# Nanobody mutations at a helical site on a Tox-HNH-HHH domain protein

The target was a bacterial Tox-HNH-HHH domain-containing protein, and the sequence used may represent just one of its domains. The site lay mainly on helices, where charged side chains surround a small nonpolar patch.

Target sequence: MGNRFYDKEYKGRDIEFKSDNFSNGPRSKESLDRMNRQIDKDALGKEAGTANPHWHFEHDPTKADEMKPILDKLKENNIPWTWGKDAPSF

Starting nanobody (VHH): QVQLQESGGGLVQAGGSLRLSCAASGSIGINDIMGWYRQAPGKEREFVAAITRNGLTEYADSVKGRFTISRDNAKNTVYLQMNSLKPEDTAVYYCAVRVPSEGGRKYWGQGTQVTVSS

Structure prediction before any mutation:
Amino acid sequence: MGNRFYDKEYKGRDIEFKSDNFSNGPRSKESLDRMNRQIDKDALGKEAGTANPHWHFEHDPTKADEMKPILDKLKENNIPWTWGKDAPSF
Amino acid sequence: QVQLQESGGGLVQAGGSLRLSCAASGSIGINDIMGWYRQAPGKEREFVAAITRNGLTEYADSVKGRFTISRDNAKNTVYLQMNSLKPEDTAVYYCAVRVPSEGGRKYWGQGTQVTVSS
């Protein structure tokens, strides 16, 4: 599992919870860079068979233009994501 | 399409070293993951190591500390330095590349034989 800890394990998935409120202005470059590195780590864990990552956002990330590259990268790495105030349903 | 060609396999005595190379041709994206897998006779193919374009790596527990994966992005080539080889490392070693922009499609090389004698 490298140096990465997932926030919660839920229904056989390694859930990454993101509480970002996208109505508070654009995500900083530092925050986006951190998300990119987290995706790289998740993608490697998935390739190695040691992780089953899923990203869950508290708020709708499609409402933030700067999040589009992040969501695209999740999709390209076959890392599912959802959003909502409740825990994801699988 | 991505085509992969492994080289560097061979016969080596236990405790020895080999360096595998795999050159990729075709379209390799910036998010592609390159890696090595191996398959011994009668066993399933197993993960050995993988590396991202930015140099982040992951290894199977059985090879940690003995094997080192690296890549040369300018040459689209991935390497596996194998030290302190054991007879249990005997297998066909396959290069693989996962291409996220193609829905996570994985391409495989044809494999190179590594044989470690005691």

All structures and changes in binding were computed, not measured. Residues are numbered sequentially along each chain, without an antibody numbering scheme. All mutations were in the binder, and each round began from the current lead, initially the starting nanobody.

## The face over the nonpolar patch

In terms of predicted binding, the first round's pair, E58W and R98K, was a step backward. In the lead, CDR2 Glu58 rested against target Ala48, and CDR3 Arg98 formed a salt bridge with target Glu47. The variant could not be placed reliably on the target. Tryptophan's bulk or lysine's loss of arginine's two-pronged hydrogen bonding may have been responsible.

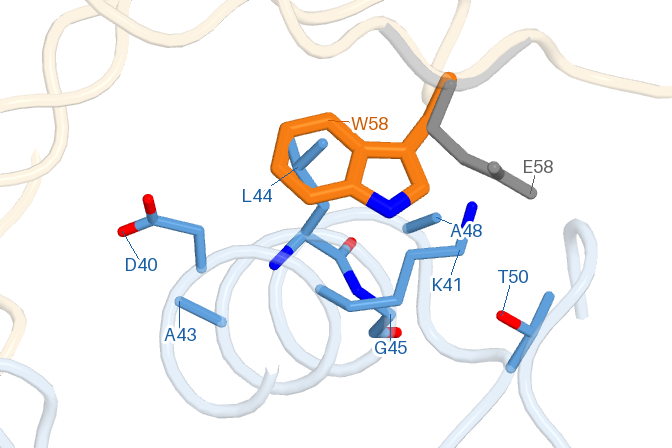
E58W overlaid on the lead's pose near target Leu44 and Ala48, with the old side chain gray, the new one orange and target residues blue. Each close-up shows one of several predicted models, with close polar atoms joined by dashes; the text goes by what most predictions agree on, which may be fewer bonds.

Round 2 examined I33E in CDR1, which diminished predicted binding. Binder Ile33 had packed against target Ala43 and Leu44, and the variant had no dependable pose. A carboxylate probably suited this nonpolar patch poorly, especially with target Asp40 and Glu47 nearby.

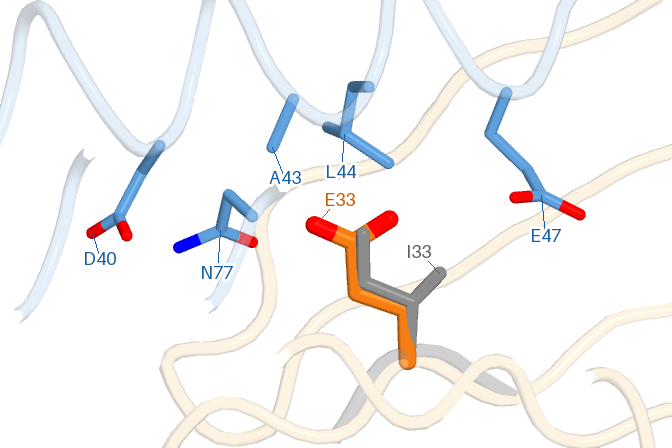
I33E overlaid on the lead's pose beside target Asp40, Ala43, Leu44 and Glu47.

The E58T and G103Y variant was set against the current lead, and its computed binding was about the same. Binder Thr58 touched target Leu44, whereas glutamate had touched Ala48. In CDR3, Gly103 had only grazed target Asn78, while Tyr103 made a backbone hydrogen bond to it. Neither mutation was kept.

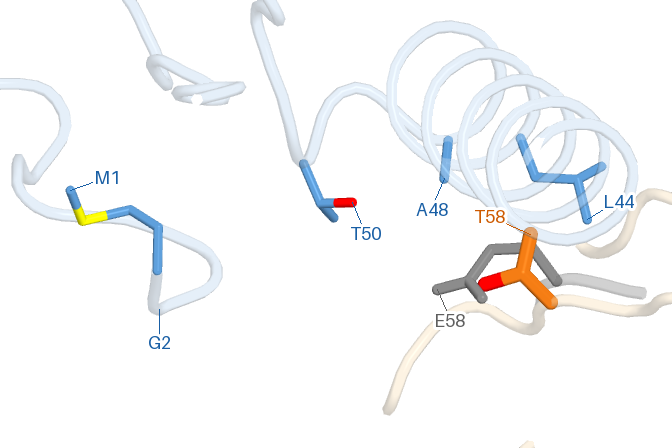
E58T with target Leu44, Ala48 and Thr50.

For modelled binding, T52E in CDR2 was a setback. Binder Thr52 had lain against target Leu44, and no clear binding mode emerged with glutamate. As at position 33, the likely cost was a negative charge between a nonpolar surface and target Asp40.

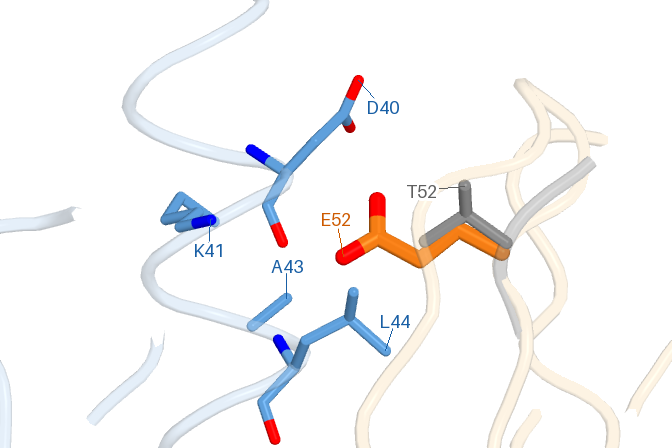
T52E overlaid on the lead's pose near target Asp40 and Leu44.

Round 5 combined I33E with E58V, and predicted binding fell. The mutations replaced the residues that had met target Ala43, Leu44 and Ala48, and the pose became uncertain. Because I33E had been unfavorable alone, this said little about valine at position 58.

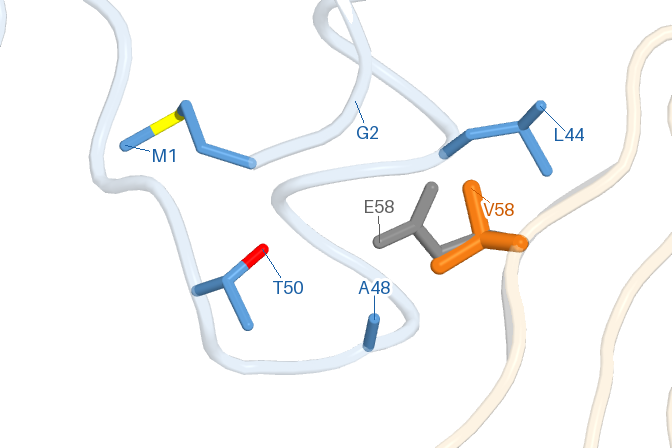
E58V overlaid on the lead's pose near target Leu44 and Ala48.

Compared with the current lead, the R53Y and E58R variant was inferior in computed binding. In CDR2, Arg53 had made no consistent contact, while Glu58 had touched target Ala48. The variant lacked a trustworthy pose. Reversing the charge near target Lys41 was a possible cause, but the two mutations were not separated.

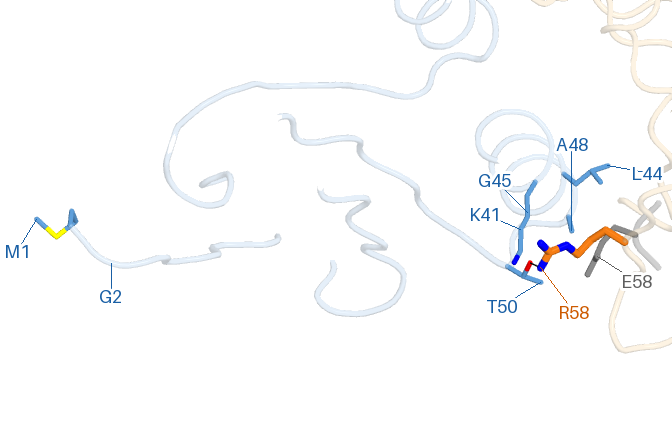
E58R with target Lys41, Leu44 and Ala48.

## CDR2 and the charged stretch of the helix

In predicted binding, L56K with P100R lost ground. CDR2 Leu56 had packed on target Asp40 and Lys41, and CDR3 Pro100 on target Glu76. The model gave no secure placement for the variant. The new lysine may have been repelled by target Arg37 and Lys41, although Arg100 could also have contributed.

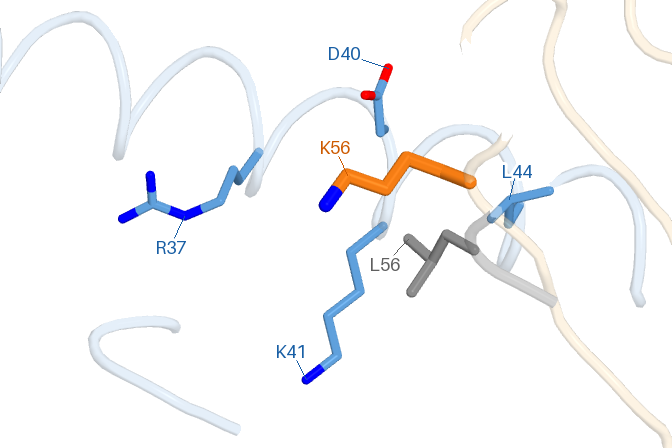
L56K with target Arg37, Asp40 and Lys41.

Round 8 examined L56E, which enhanced predicted binding and was carried forward. Binder Glu56 retained leucine's contact with target Asp40 but not with Lys41, and binder Thr52 gained packing on Asp40. The nearby target Arg37 and Lys41 may have favored a negative charge, but no salt bridge appeared, so the contacts did not fully explain the gain.

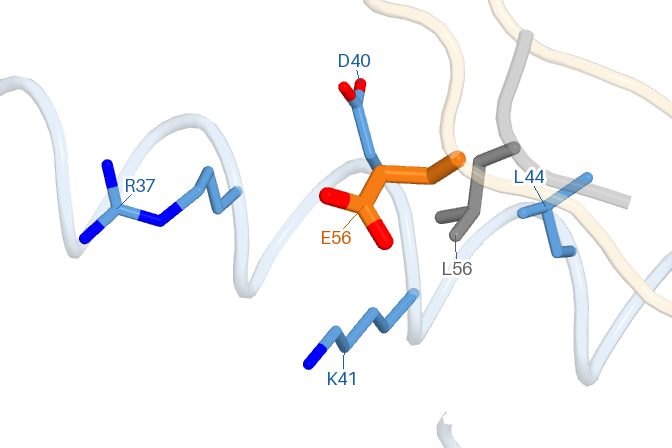
L56E with target Arg37, Asp40 and Lys41.

The N54L and E56V variant proved superior in modelled binding and became the current lead. In CDR2, Leu54 gave up asparagine's hydrogen bond to target Asp40 and packed on target Asn36. Val56 touched target Arg37, Asp40 and Lys41, where glutamate had touched only Asp40. Elsewhere, binder Ile33 gained contact with target Leu44, binder Arg98 hydrogen-bonded to target Asn77, and packing on target Glu47 passed from these two residues to framework Tyr37. Nonpolar contact with the carbon stems of polar side chains plausibly helped, though neither mutation could be credited alone.

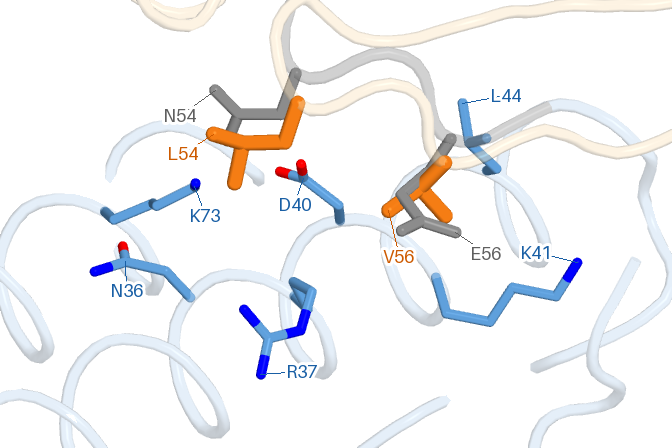
E56V and N54L with target Asn36, Arg37, Asp40 and Lys41.

In terms of computed binding, N31Y with V56D was a step backward. CDR1 Asn31 had packed on target Lys73 and hydrogen-bonded to target Glu76, whereas tyrosine held no lasting contact. Binder Asp56 formed a salt bridge with target Arg37 and still touched Lys41, but lost valine's contact with Asp40. Binder Thr52 lost its hydrogen bond to target Asp40, binder Leu54 left target Asn36, and binder Asp32 came close to the like-charged Asp40. These costs apparently outweighed the new salt bridge.

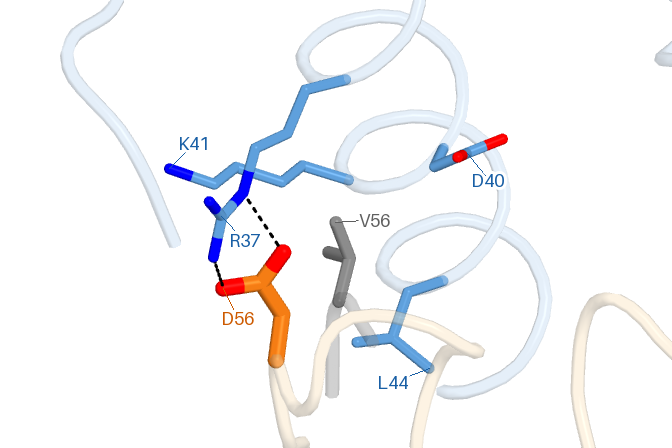
V56D with target Arg37, Asp40 and Lys41.

## The CDR3 and CDR2 loops

Round 11 examined P100I with S101G in CDR3. Predicted binding improved, and both were retained. Binder Ile100 packed on target Glu76 and Asn77, as proline had, while Gly101 lost serine's marginal contact with Glu76. Binder Arg98 lost its hydrogen bond to target Asn77 and replaced binder Tyr37 in packing on target Glu47. With so little change in contacts, a more accommodating loop backbone was a possible explanation.

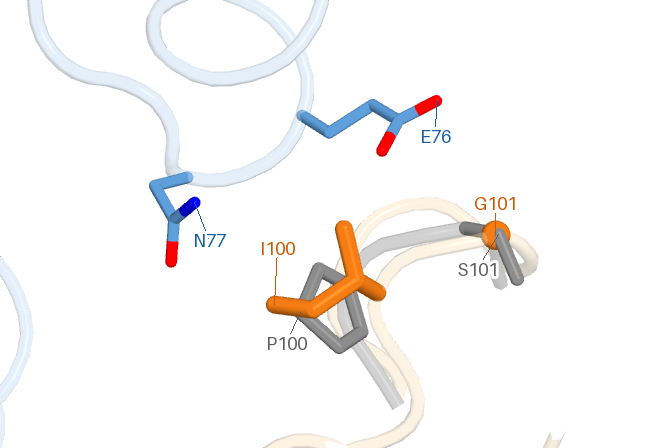
P100I and S101G with target Glu76 and Asn77.

Set against the current lead, the R53G and V99L variant showed superior computed binding and replaced it. Neither CDR2 position 53 nor CDR3 position 99 touched the target consistently, before or after. However, binder Asn31 gained a hydrogen bond and packing with target Lys73, suggesting an indirect effect on how the loops sat.

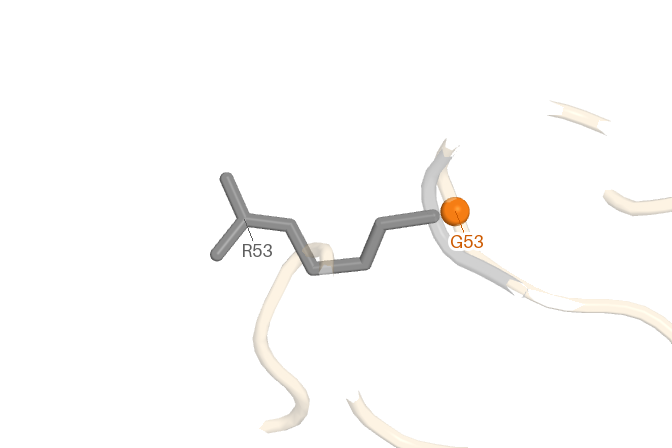
R53G, with no target residue near enough to be drawn.

For predicted binding, V56R was a large step backward. Binder Val56 had by then been nestled against target Arg37, Asp40, Lys41 and Leu44, and arginine left the complex without a credible pose. A long, positive side chain probably crowded this spot and repelled its two basic residues, consistent with the earlier variant containing L56K.

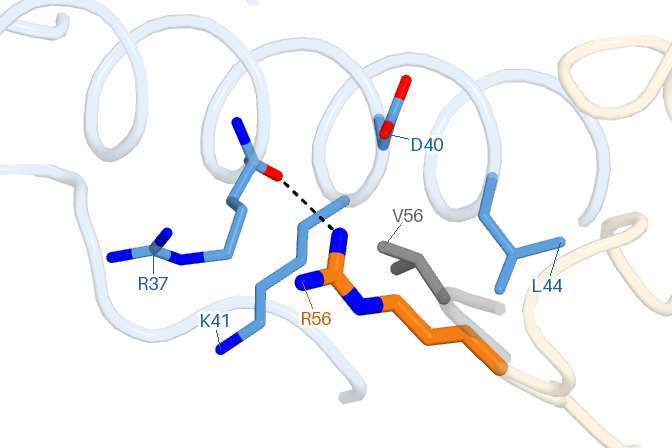
V56R with target Arg37, Asp40, Lys41 and Leu44.

Round 14 examined I100G with K106N, which sharply diminished modelled binding. The pair removed the CDR3 side chain that packed on target Glu76 and Asn77, along with binder Lys106 and its salt bridge to target Glu47. No reliable pose remained, and either loss could have been responsible.

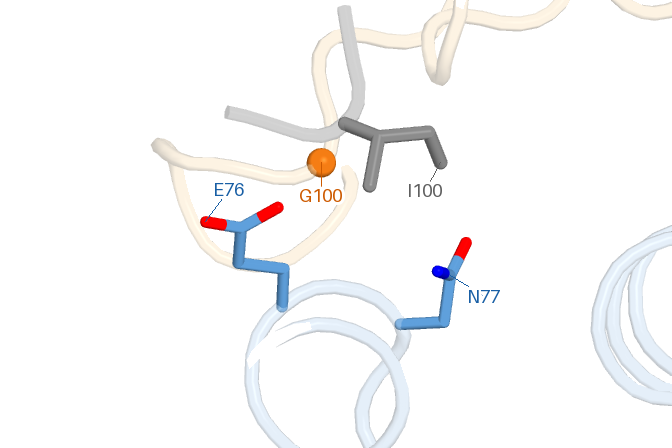
I100G with target Glu76 and Asn77.

The I100K variant was inferior to the current lead in predicted binding. Binder Lys100 packed on target Glu76 and Asn77, as isoleucine had, but formed no salt bridge, and binder Asn31 lost its packing on target Lys73. A compact nonpolar residue seemed to fit better than a flexible cation, perhaps because Lys73 was close.

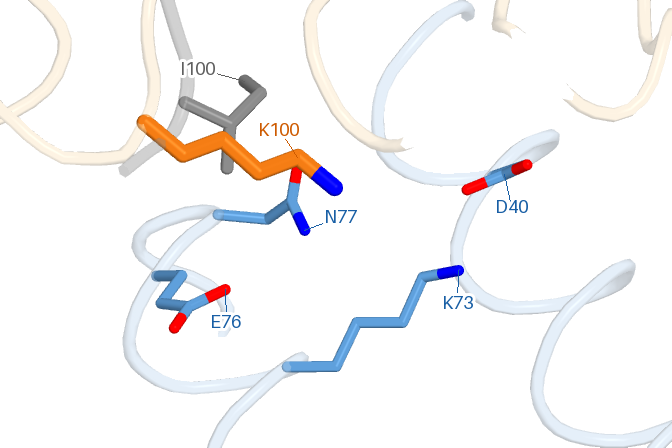
I100K with target Lys73, Glu76 and Asn77.

## The flanks of CDR2

In terms of computed binding, A50G with I51L was a setback. Both positions only brushed target Leu44, before and after. Binder Leu54 gained contact with target Asp40, but binder Asn31 and Ile33 lost packing on target Lys73 and Leu44, respectively. Framework Tyr37 also lost its hydrogen bond to the backbone of target Glu47. The original residues may have supported the shape of the binding face.

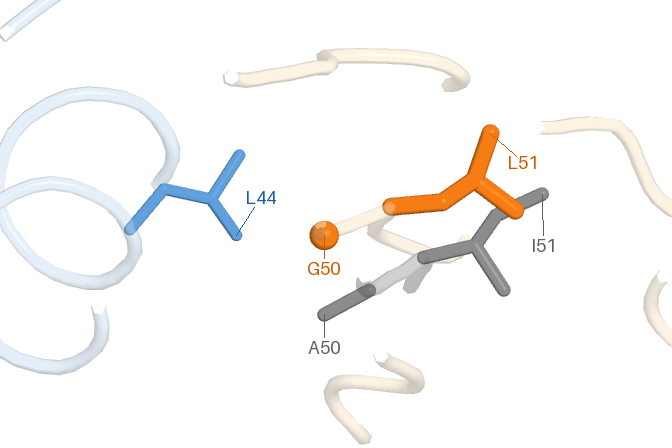
A50G and I51L with target Leu44.

Round 17 examined T57A with E58R, and predicted binding dropped steeply. In the current lead, binder Thr57 made a backbone hydrogen bond to target Lys41, while Glu58 formed a salt bridge with Lys41 and packed on Leu44. Ala57 merely grazed Leu44. Arg58 packed on target Leu44 and Gly45 and hydrogen-bonded to target Thr50, which apparently did not compensate for losing both links to Lys41.

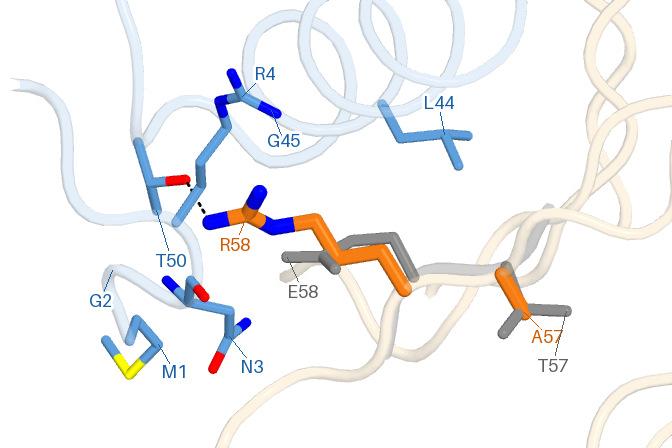
E58R and T57A with target Leu44, Gly45 and Thr50.

## The interface as a whole

The best design was the lead from round 12, carrying R53G, N54L, L56V, V99L, P100I and S101G. Its predicted binding was far better than that of the starting nanobody, and its interface was modelled with confidence.

Final sequence: QVQLQESGGGLVQAGGSLRLSCAASGSIGINDIMGWYRQAPGKEREFVAAITGLGVTEYADSVKGRFTISRDNAKNTVYLQMNSLKPEDTAVYYCAVRLIGEGGRKYWGQGTQVTVSS

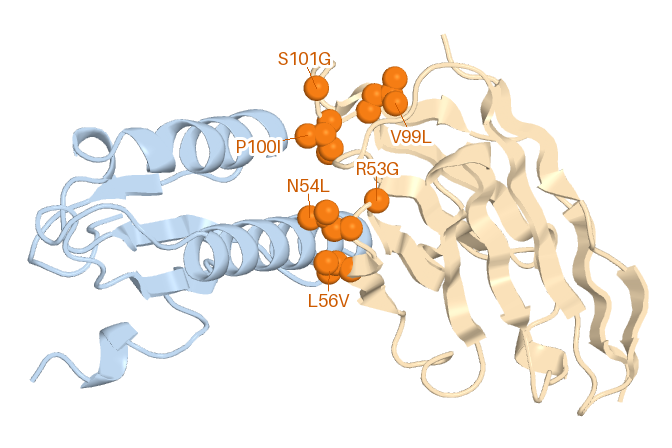
The final complex, with the target pale blue, the binder pale orange and side chains that differ from the start as orange spheres.

The predictions favored uncharged cover for target Ala43 and Leu44, supplied by binder Ile33 and Thr52, the latter also hydrogen-bonding to target Asp40. Along the charged stretch of that helix, they favored the nonpolar binder pair Leu54 and Val56, with the Thr57 backbone and acidic Glu58 engaging target Lys41. Target Glu47 was held by basic binder Arg98 and Lys106 and by hydrogen bonds from framework Tyr37, with framework Phe47 packed alongside. At the site's other edge, polar binder Asn31 met target Lys73, and nonpolar Ile100 covered target Glu76 and Asn77.

Single mutations argued against glutamate at binder positions 33 and 52, arginine at 56 and lysine at 100. Paired mutations suggested, less directly, avoiding arginine at 58 and preserving Asn31, Ala50, Ile51 and the charge of Lys106. Overall, the predictions favored compact side chains that fitted the helical surface while leaving its surrounding polar contacts intact.